Student: The target is a Type I restriction modification DNA specificity domain-containing protein from Bacillota, possibly just one domain of it: MKPKVWEQRKVTDLGEIYIGLVTTMTEHYTDKGHLLIRNSDIKDGYFEFGENPIYLDEEFSERNKLRMHQLGDVITVHTGDIGTSAVIGENEVNSIGFATIVTRPNQEILDSNYFATYLNTDTHKQWAVSMATGDGRSNYNLKDYTKLVVPIPEIEEQKKIAACIVNLNSLITLHQRQTDFYKKISFYYISS

The starting design is a 63-residue minibinder: MSYNFSDAELDAQVAAALSSDLYSDDELDYLRSLSRADARRFARNLLEDDQYFEDNPALRARR

A model of the two together, with the target as the first chain:
């Protein structure tokens, strides 16, 4: 079975895109407050903060409230393991990112979990690396990220695909990253 | 839009990145290995991405 031919749309048509803070903030670190998300905290579909998460004080965070994350924001690595993405859930709402790509989907046309699943494919990550290399840099800049084109089925199908892929990943583990997005979509269509 | 950042602004951004807990050890090693020109290019790209947010009132207005 083959996947359907889906509309391909530029990410700039699917949501708002910006980068997190890039200013010095170490003077504002505290033991509680608004969680700071760094590029290294972003994993394939989840966040991992280790034993010592960093928080930003309330006054600094309030000054930067326009960059606070909302539920469903998709956060993508800008520097490091570029392209790796996770979705802001209840535990990360009102966090602030340092130099992280933020995509806030228009939920009527782009499901956050579907988008994060797509971004975490080897196809997208290899594309991100190819855009970043060639001048001695390992950054996924917004000028390159905004060129991204995403396959867009109807929103309800996006949700079903995302749910199916989450279940498959639970059964298969992360070493199946070579299982291409399209192979997982093919499995979805065969099993329906 | 073209953005103009002075060498001093770029050097300050590089210094801020190197002096924070914002990057992993491997990322810091990479940044320290860059020539001055490449480090400035890294900083320029980062600041240009940041300026994109500041230049787009529609993005800010939806907050």
């Amino acid at each position: 079975m083959k996947p359907k031919v889906w509309e391909q749309r530029k990410v700039t048509d699917l949501g708002e895109i910006y980068i997190g803070l890039v200013t010095t903030m170490t003077e504002h670190y505290t033991d509680k407050g608004h969680l700071l998300i760094r590029n290294s905290d972003i994993k394939d579909g989840y966040f991992e903060f280790g034993e010592n998460p960093i928080y930003l004080d309330e006054e600094f965070s309030e000054r930067n409230k326009l960059r606070m994350h909302q539920l469903g924001d998709v956060i993508t690595v800008h520097t490091g393991d570029i392209g790796t993405s996770a979705v802001i859930g209840e535990n990360e709402v009102n966090s602030i990112g340092f130099a992280t790509i933020v995509t806030r989907p228009n939920q009527e046309i782009l499901d956050s979990n579907y988008f994060a699943t797509y971004l975490n494919t080897d196809t997208h990550k290899q594309w991100a690396v190819s855009m970043a290399t060639g001048d001695g840099r390992s950054n996924y800049n917004l000028k390159d990220y905004t060129k991204l084109v995403v396959p867009i089925p109807e929103i309800e199908e996006q949700k079903k695909i995302a749910a199916c892929i989450v279940n498959l990943n639970s059964l298969i583990t992360l070493h199946q990253r070579q299982t291409d997005f399209y192979k997982k979509i093919s499995f979805y269509y065969i099993s329906s | 839009m073209s953005y103009n950042f002075s060498d001093a602004e770029l050097d300050a951004q590089v210094a801020a990145a190197l002096s924070s807990d914002l990057y992993s050890d491997d990322e810091l090693d990479y940044l320290r290995s860059l020539s001055r020109a490449d480090a400035r290019r890294f900083a320029r790209n980062l600041l240009e991405d940041d300026q994109y947010f500041e230049d787009n009132p529609a993005l800010r207005a939806r907050r």

Where do they meet?

Tutor: On the target's side, the site includes hydrophobic residues such as Y18, I19, V22, L66, F98 and L142, the charged R38 and R67, and polar loops around T79 and N139. The binder approaches with three helices, the loop after helix 1 and its C-terminal tail. All the structures and binding effects discussed here are computed predictions, not measurements. Each step mutates the reference, meaning the best design so far.

Student: What does R60→Y do in the binder's tail?

Tutor: It is expected to enhance affinity, so Y60 joins the reference. The arginine only grazes target L66, while the tyrosine lightly touches target E16 and Y18 as well. Elsewhere, binder L46 gains contact with target H78, binder D49 loses its hydrogen bond to that histidine and its contact with target N141, and binder Y52 leaves target L142. These mixed changes do not clearly explain the gain.

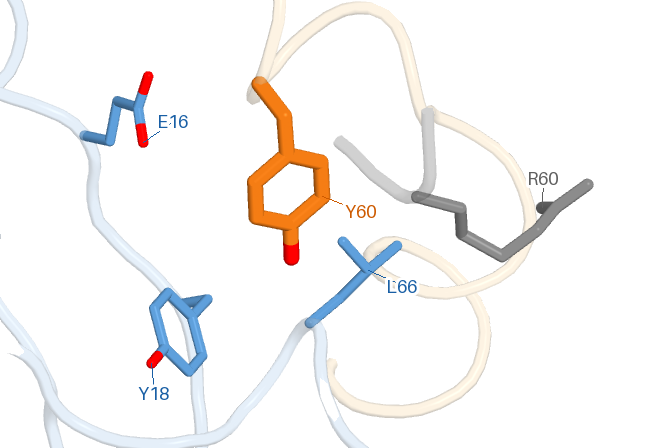
R60→Y near target E16, Y18 and L66, with the old binder laid onto the new pose, the old side chain gray, the new one orange and target residues blue. Here and below, any dashes link polar atoms that lie close in one sampled model; the description keeps to bonds found in a majority of the models.

Student: What about L46→I in helix 3?

Tutor: That is expected to reduce affinity sharply, and L46 stays. The leucine nestles against target I19, V22 and H78, whereas the variant cannot be placed reliably on the target. The two side chains are similarly hydrophobic, so shape probably matters: isoleucine branches next to the backbone, which may suit neither this patch nor the helix.

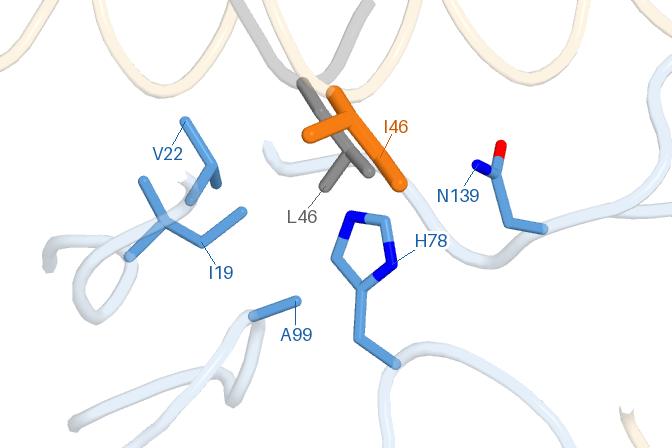
L46→I beside target I19, V22 and H78.

Student: How does E27→N/F53→V fare, in helices 2 and 3?

Tutor: A large reduction in affinity is expected, so neither is kept. In the reference, binder E27 only skims target N39, S40, T79 and G80, while binder F53 rests against target Y18, L66 and R67. The variant has no dependable pose. Losing the aromatic ring is a plausible cause, but this step cannot separate the two mutations.

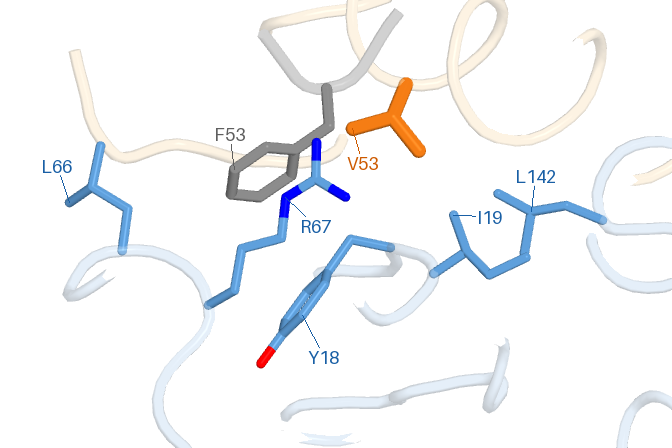
F53→V among target Y18, I19, L66 and R67.

Student: And Y30→H in helix 2?

Tutor: Histidine is expected to reduce affinity, and the reference keeps Y30. The tyrosine lies across target T79, D135, S138 and N139, whereas the histidine leans on target R137. The smaller ring seems to cover these loops less well, and a new contact between binder R62 and target E16 does not make up for it.

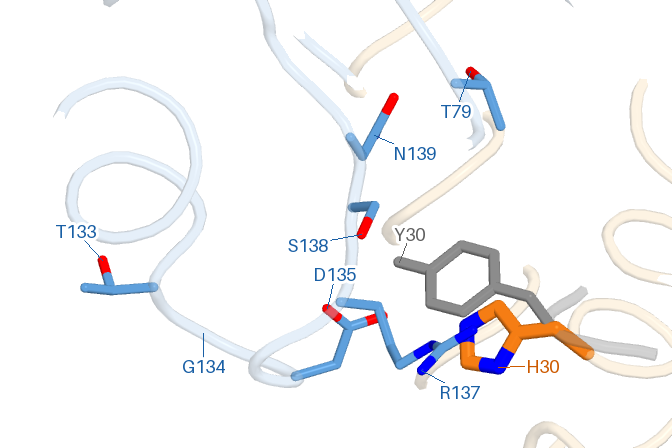
Y30→H with target T79, D135, R137, S138 and N139.

Student: What comes of E27→R/L46→E?

Tutor: The pair is expected to reduce affinity greatly and is dropped. No trustworthy pose emerges to compare with the reference. Glutamate at binder position 46 would bring a charge to hydrophobic target I19 and V22, which is probably costly, though the charge reversal at position 27 may also contribute.

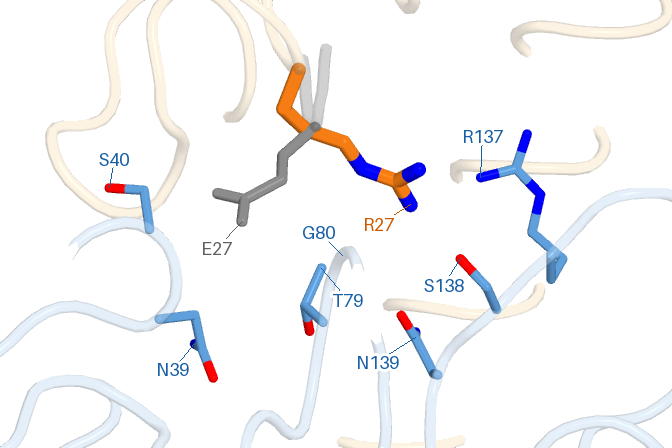
E27→R near target N39, S40, T79 and G80.

Student: What happens with L22→F, in the loop after helix 1?

Tutor: Affinity is expected to fall steeply, so L22 remains. The leucine contacts target M25, Y29, R38 and F98. Phenylalanine keeps target M25 and F98 but trades the others for target T24 and T26, suggesting that the ring cannot settle in the same place. The loss comes despite new contacts from binder E27 to target S40 and from binder F42 to target T79.

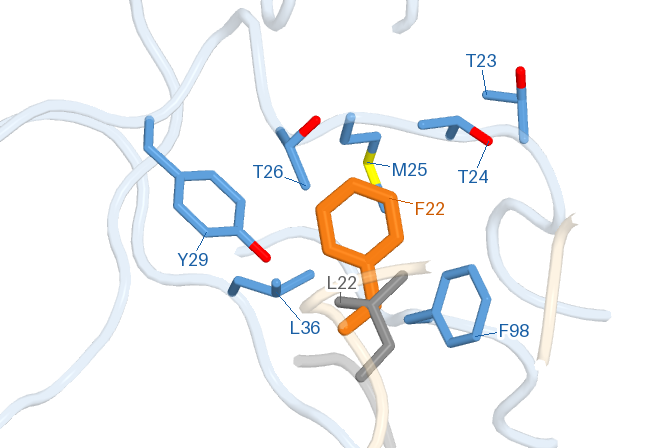
L22→F among target T24, M25, T26, Y29 and F98.

Student: And A17→L/E54→R, in helices 1 and 3?

Tutor: Together they are expected to enhance affinity greatly, and both enter the reference alongside Y60. Binder A17 has no lasting contact, but leucine reaches target F98, and binder F42 also meets target T79. Meanwhile, binder E54's salt bridge with target R67 gives way to two neighbouring positive charges. The added hydrophobic packing may outweigh that apparent penalty, but neither mutation is tested alone, so the credit belongs to the pair.

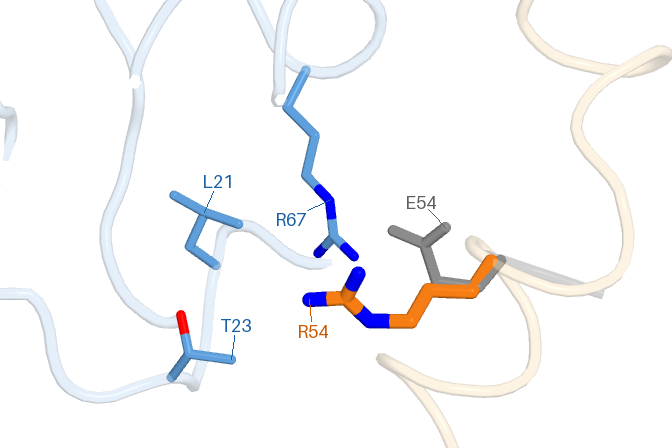
E54→R near target L21, T23 and R67.

Student: What does L22→V do to this reference?

Tutor: It is expected to reduce affinity strongly and is not kept. Here the leucine sits against target Y29, L36 and F98, while valine touches target R38 and F98. The shorter side chain apparently cannot span the same patch, and a new salt bridge from binder R63 to target E16 does not compensate.

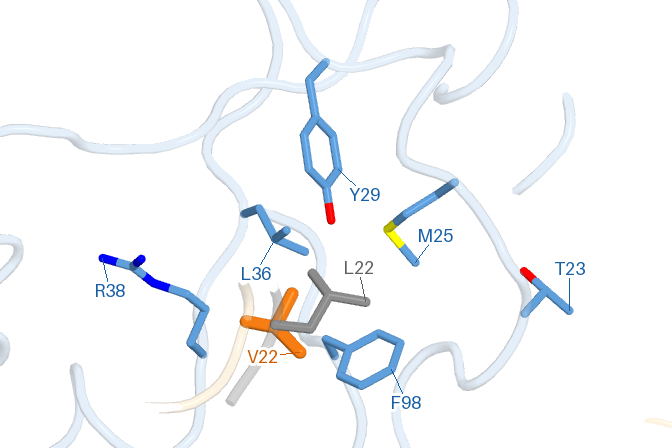
L22→V with target Y29, L36, R38 and F98.

Student: How about Y30→R?

Tutor: Reduced affinity is expected, leaving the reference unchanged. The tyrosine lies against target T79, G136, S138 and N139, but arginine merely brushes target G80, G136 and S138. A flexible chain may be a poor substitute for a flat ring here. Elsewhere, binder D21 and D49 gain hydrogen bonds, while binder L22 loses target Y29 and binder L46 loses target I19.

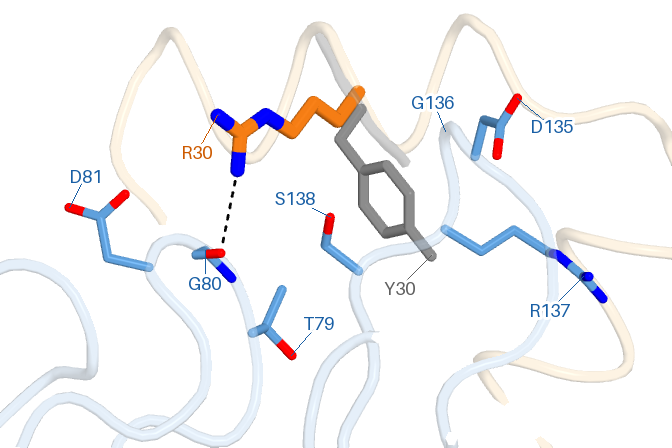
Y30→R beside target T79, G80, G136 and S138.

Student: And Y30→A?

Tutor: This too is expected to reduce affinity, so Y30 stays. Alanine keeps none of the tyrosine's steady contacts with the target loops. Taken with histidine and arginine, it suggests that a broad aromatic side chain is useful at this position.

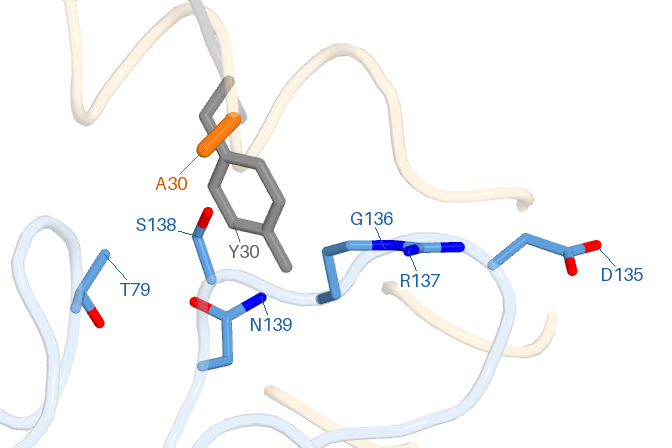
Y30→A near target T79, G136, S138 and N139.

Student: What is the outcome of L46→V?

Tutor: Valine is expected to reduce affinity severely and is set aside. The leucine's fit against target I19, V22 and H78 gives way to an uncertain binding pose. Valine shares isoleucine's branch next to the backbone, which strengthens the inference that hydrophobicity alone is not enough here.

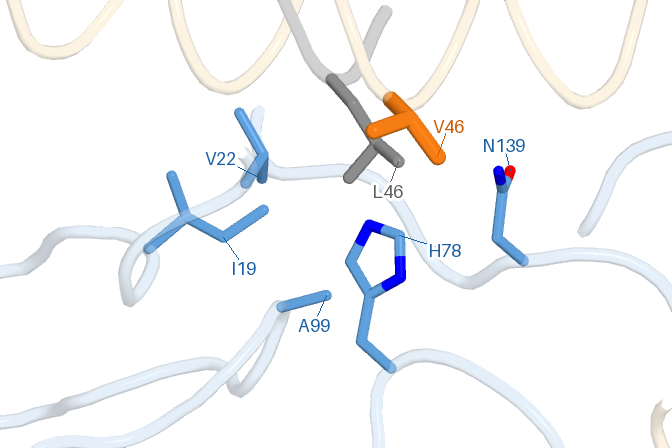
L46→V beside target I19, V22 and H78.

Student: What about E27→Y/F53→D?

Tutor: The expected result is much lower affinity, and neither is carried forward. Binder Y27 reaches target T79 and R137, hydrogen bonding to the latter's backbone. Binder D53 contacts target Y18, I19 and L142 and forms a salt bridge with target R67, but lacks the phenylalanine's contact with target L66. The pose also shifts, and binder Q13 loses its hydrogen bond to the backbone of target V22, while binder L22 and Y30 lose target Y29 and T79, respectively. The new polar contacts seem not to repay the disturbed fit.

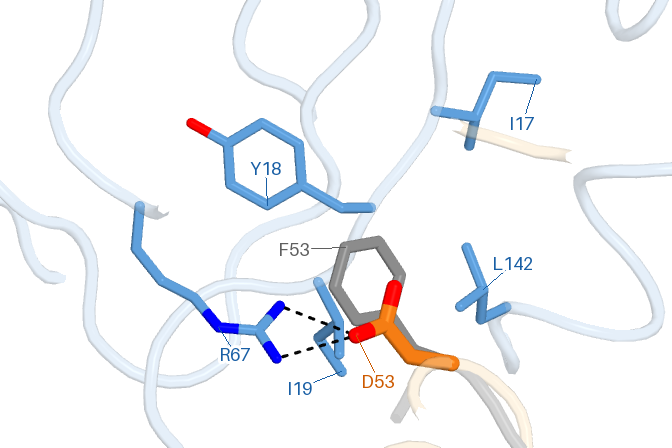
F53→D with target Y18, I19, R67 and L142, the old binder laid onto the new pose.

Student: How does D49→I fare in helix 3?

Tutor: It is expected to reduce affinity drastically, so D49 is retained. The aspartate sits against target I19 and L142, yet despite those hydrophobic neighbours, isoleucine yields no reliable pose. In the starting design, the aspartate hydrogen bonds to target H78 and the backbone of target L142, so this spot may favor a small polar group.

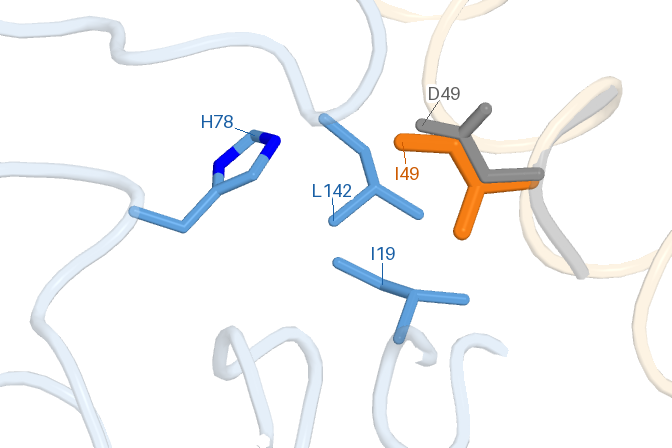
D49→I near target I19, H78 and L142, the variant laid onto the earlier design's pose.

Student: And L22→D?

Tutor: Affinity is expected to stay about the same, and the reference keeps L22. Where leucine packs with target Y29, L36 and F98, aspartate touches target T24, M25 and F98 and hydrogen bonds to target Y29 and the backbone of target M25. Binder S20 and D21 gain contacts too, although binder L46 loses target I19. This polar network may replace the lost packing in a way that phenylalanine and valine cannot.

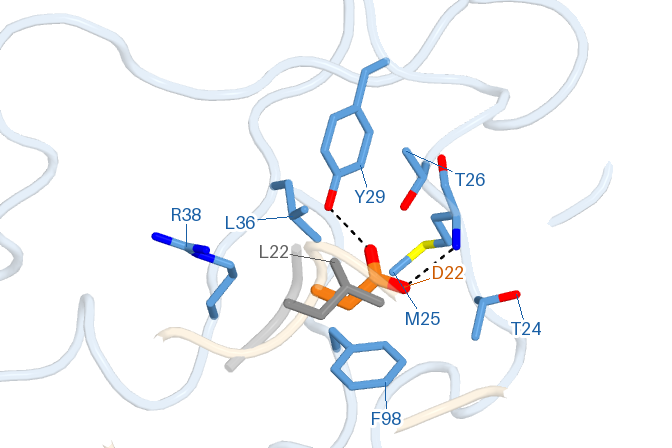
L22→D among target T24, M25, Y29, L36 and F98.

Student: What does F53→H do?

Tutor: It is expected to reduce affinity by a wide margin, so F53 stays. Histidine keeps target Y18 and hydrogen bonds to the backbone of target I17, but gives up target L66 and R67. Binder L46 also loses target I19, while the backbone of binder Y60 gains a hydrogen bond to target R104. This step isolates position 53 and suggests that it needs the larger, less polar ring.

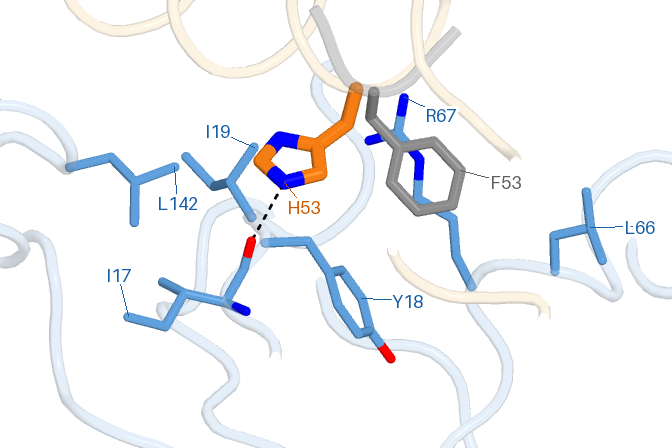
F53→H with target I17, Y18, L66 and R67.

Student: What follows from D21→L/E27→M, in the loop and helix 2?

Tutor: A large drop in affinity is expected, and both are discarded. The original acidic residues touch the target only lightly. Binder L21 now meets target Y29 and makes a backbone hydrogen bond to target R38, while binder M27 lies against target T79 and R137. However, binder Y23 and Y30 both lose target T79, and the latter trades target S138 for R137. Methionine may be displacing the tyrosines, though either mutation could be responsible.

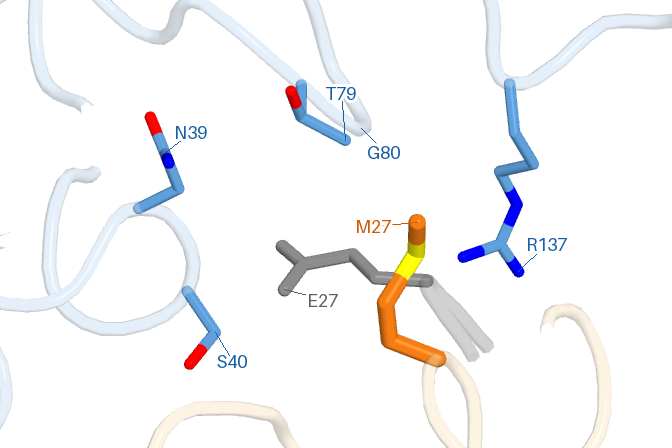
E27→M near target N39, S40, T79 and R137.

Student: And D21→G?

Tutor: Glycine is expected to enhance affinity, and it joins the reference. The aspartate grazes target R38 and I54, and glycine only the latter, so the contacts do not explain the gain. Glycine's backbone freedom may let the loop settle more comfortably.

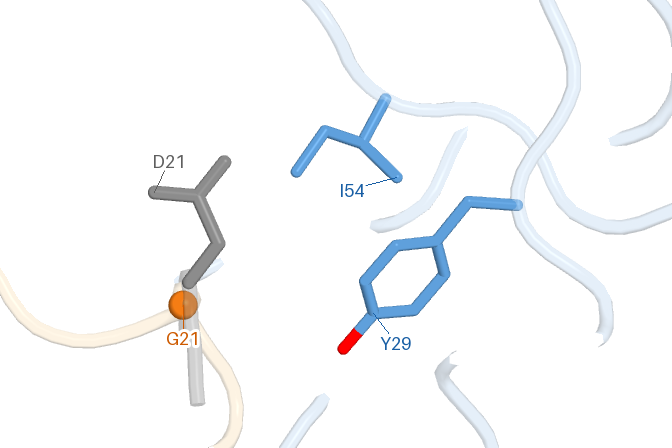
D21→G beside target Y29 and I54.

Student: Which design comes out best overall?

Tutor: The one carrying A17→L/D21→G/E54→R/R60→Y. It has a confidently predicted interface and is expected to bind far more strongly than the start. Its sequence is: MSYNFSDAELDAQVAALLSSGLYSDDELDYLRSLSRADARRFARNLLEDDQYFRDNPALYARR

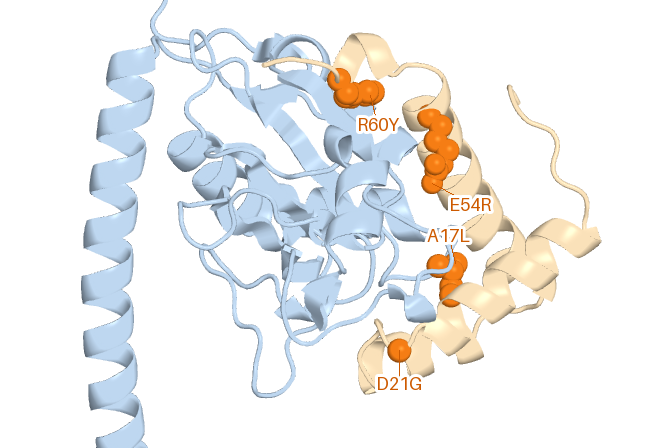
The whole final complex, with the target pale blue, the binder pale orange and the side chains that differ from the start as orange spheres.

Student: So what does this target want from a binder?

Tutor: In helix 3, the predictions favor leucine at 46 against target I19, V22 and H78, aspartate at 49 beside target I19 and L142, and phenylalanine at 53 against target Y18, L66 and R67. In helix 2, they favor tyrosine at 30 across target T79, S138 and N139.

Around target F98, they favor leucine at binder position 22, with a hydrogen-bonding aspartate about as good, and leucine at 17, whose benefit is seen only together with arginine at 54. Glycine at 21 and tyrosine at 60 each help. In the final model, that tyrosine rests on target E16 and Y18 and hydrogen bonds to the backbone of target I17.

The predictions disfavor isoleucine or valine at binder position 46, isoleucine at 49, histidine at 53, phenylalanine or valine at 22, and histidine, arginine or alanine at 30. Every pair that changes binder E27 also fares poorly, though its own role is unresolved. Overall, they favor preserving the close fit of the central side chains, since new contacts gained at its expense seldom make up the loss.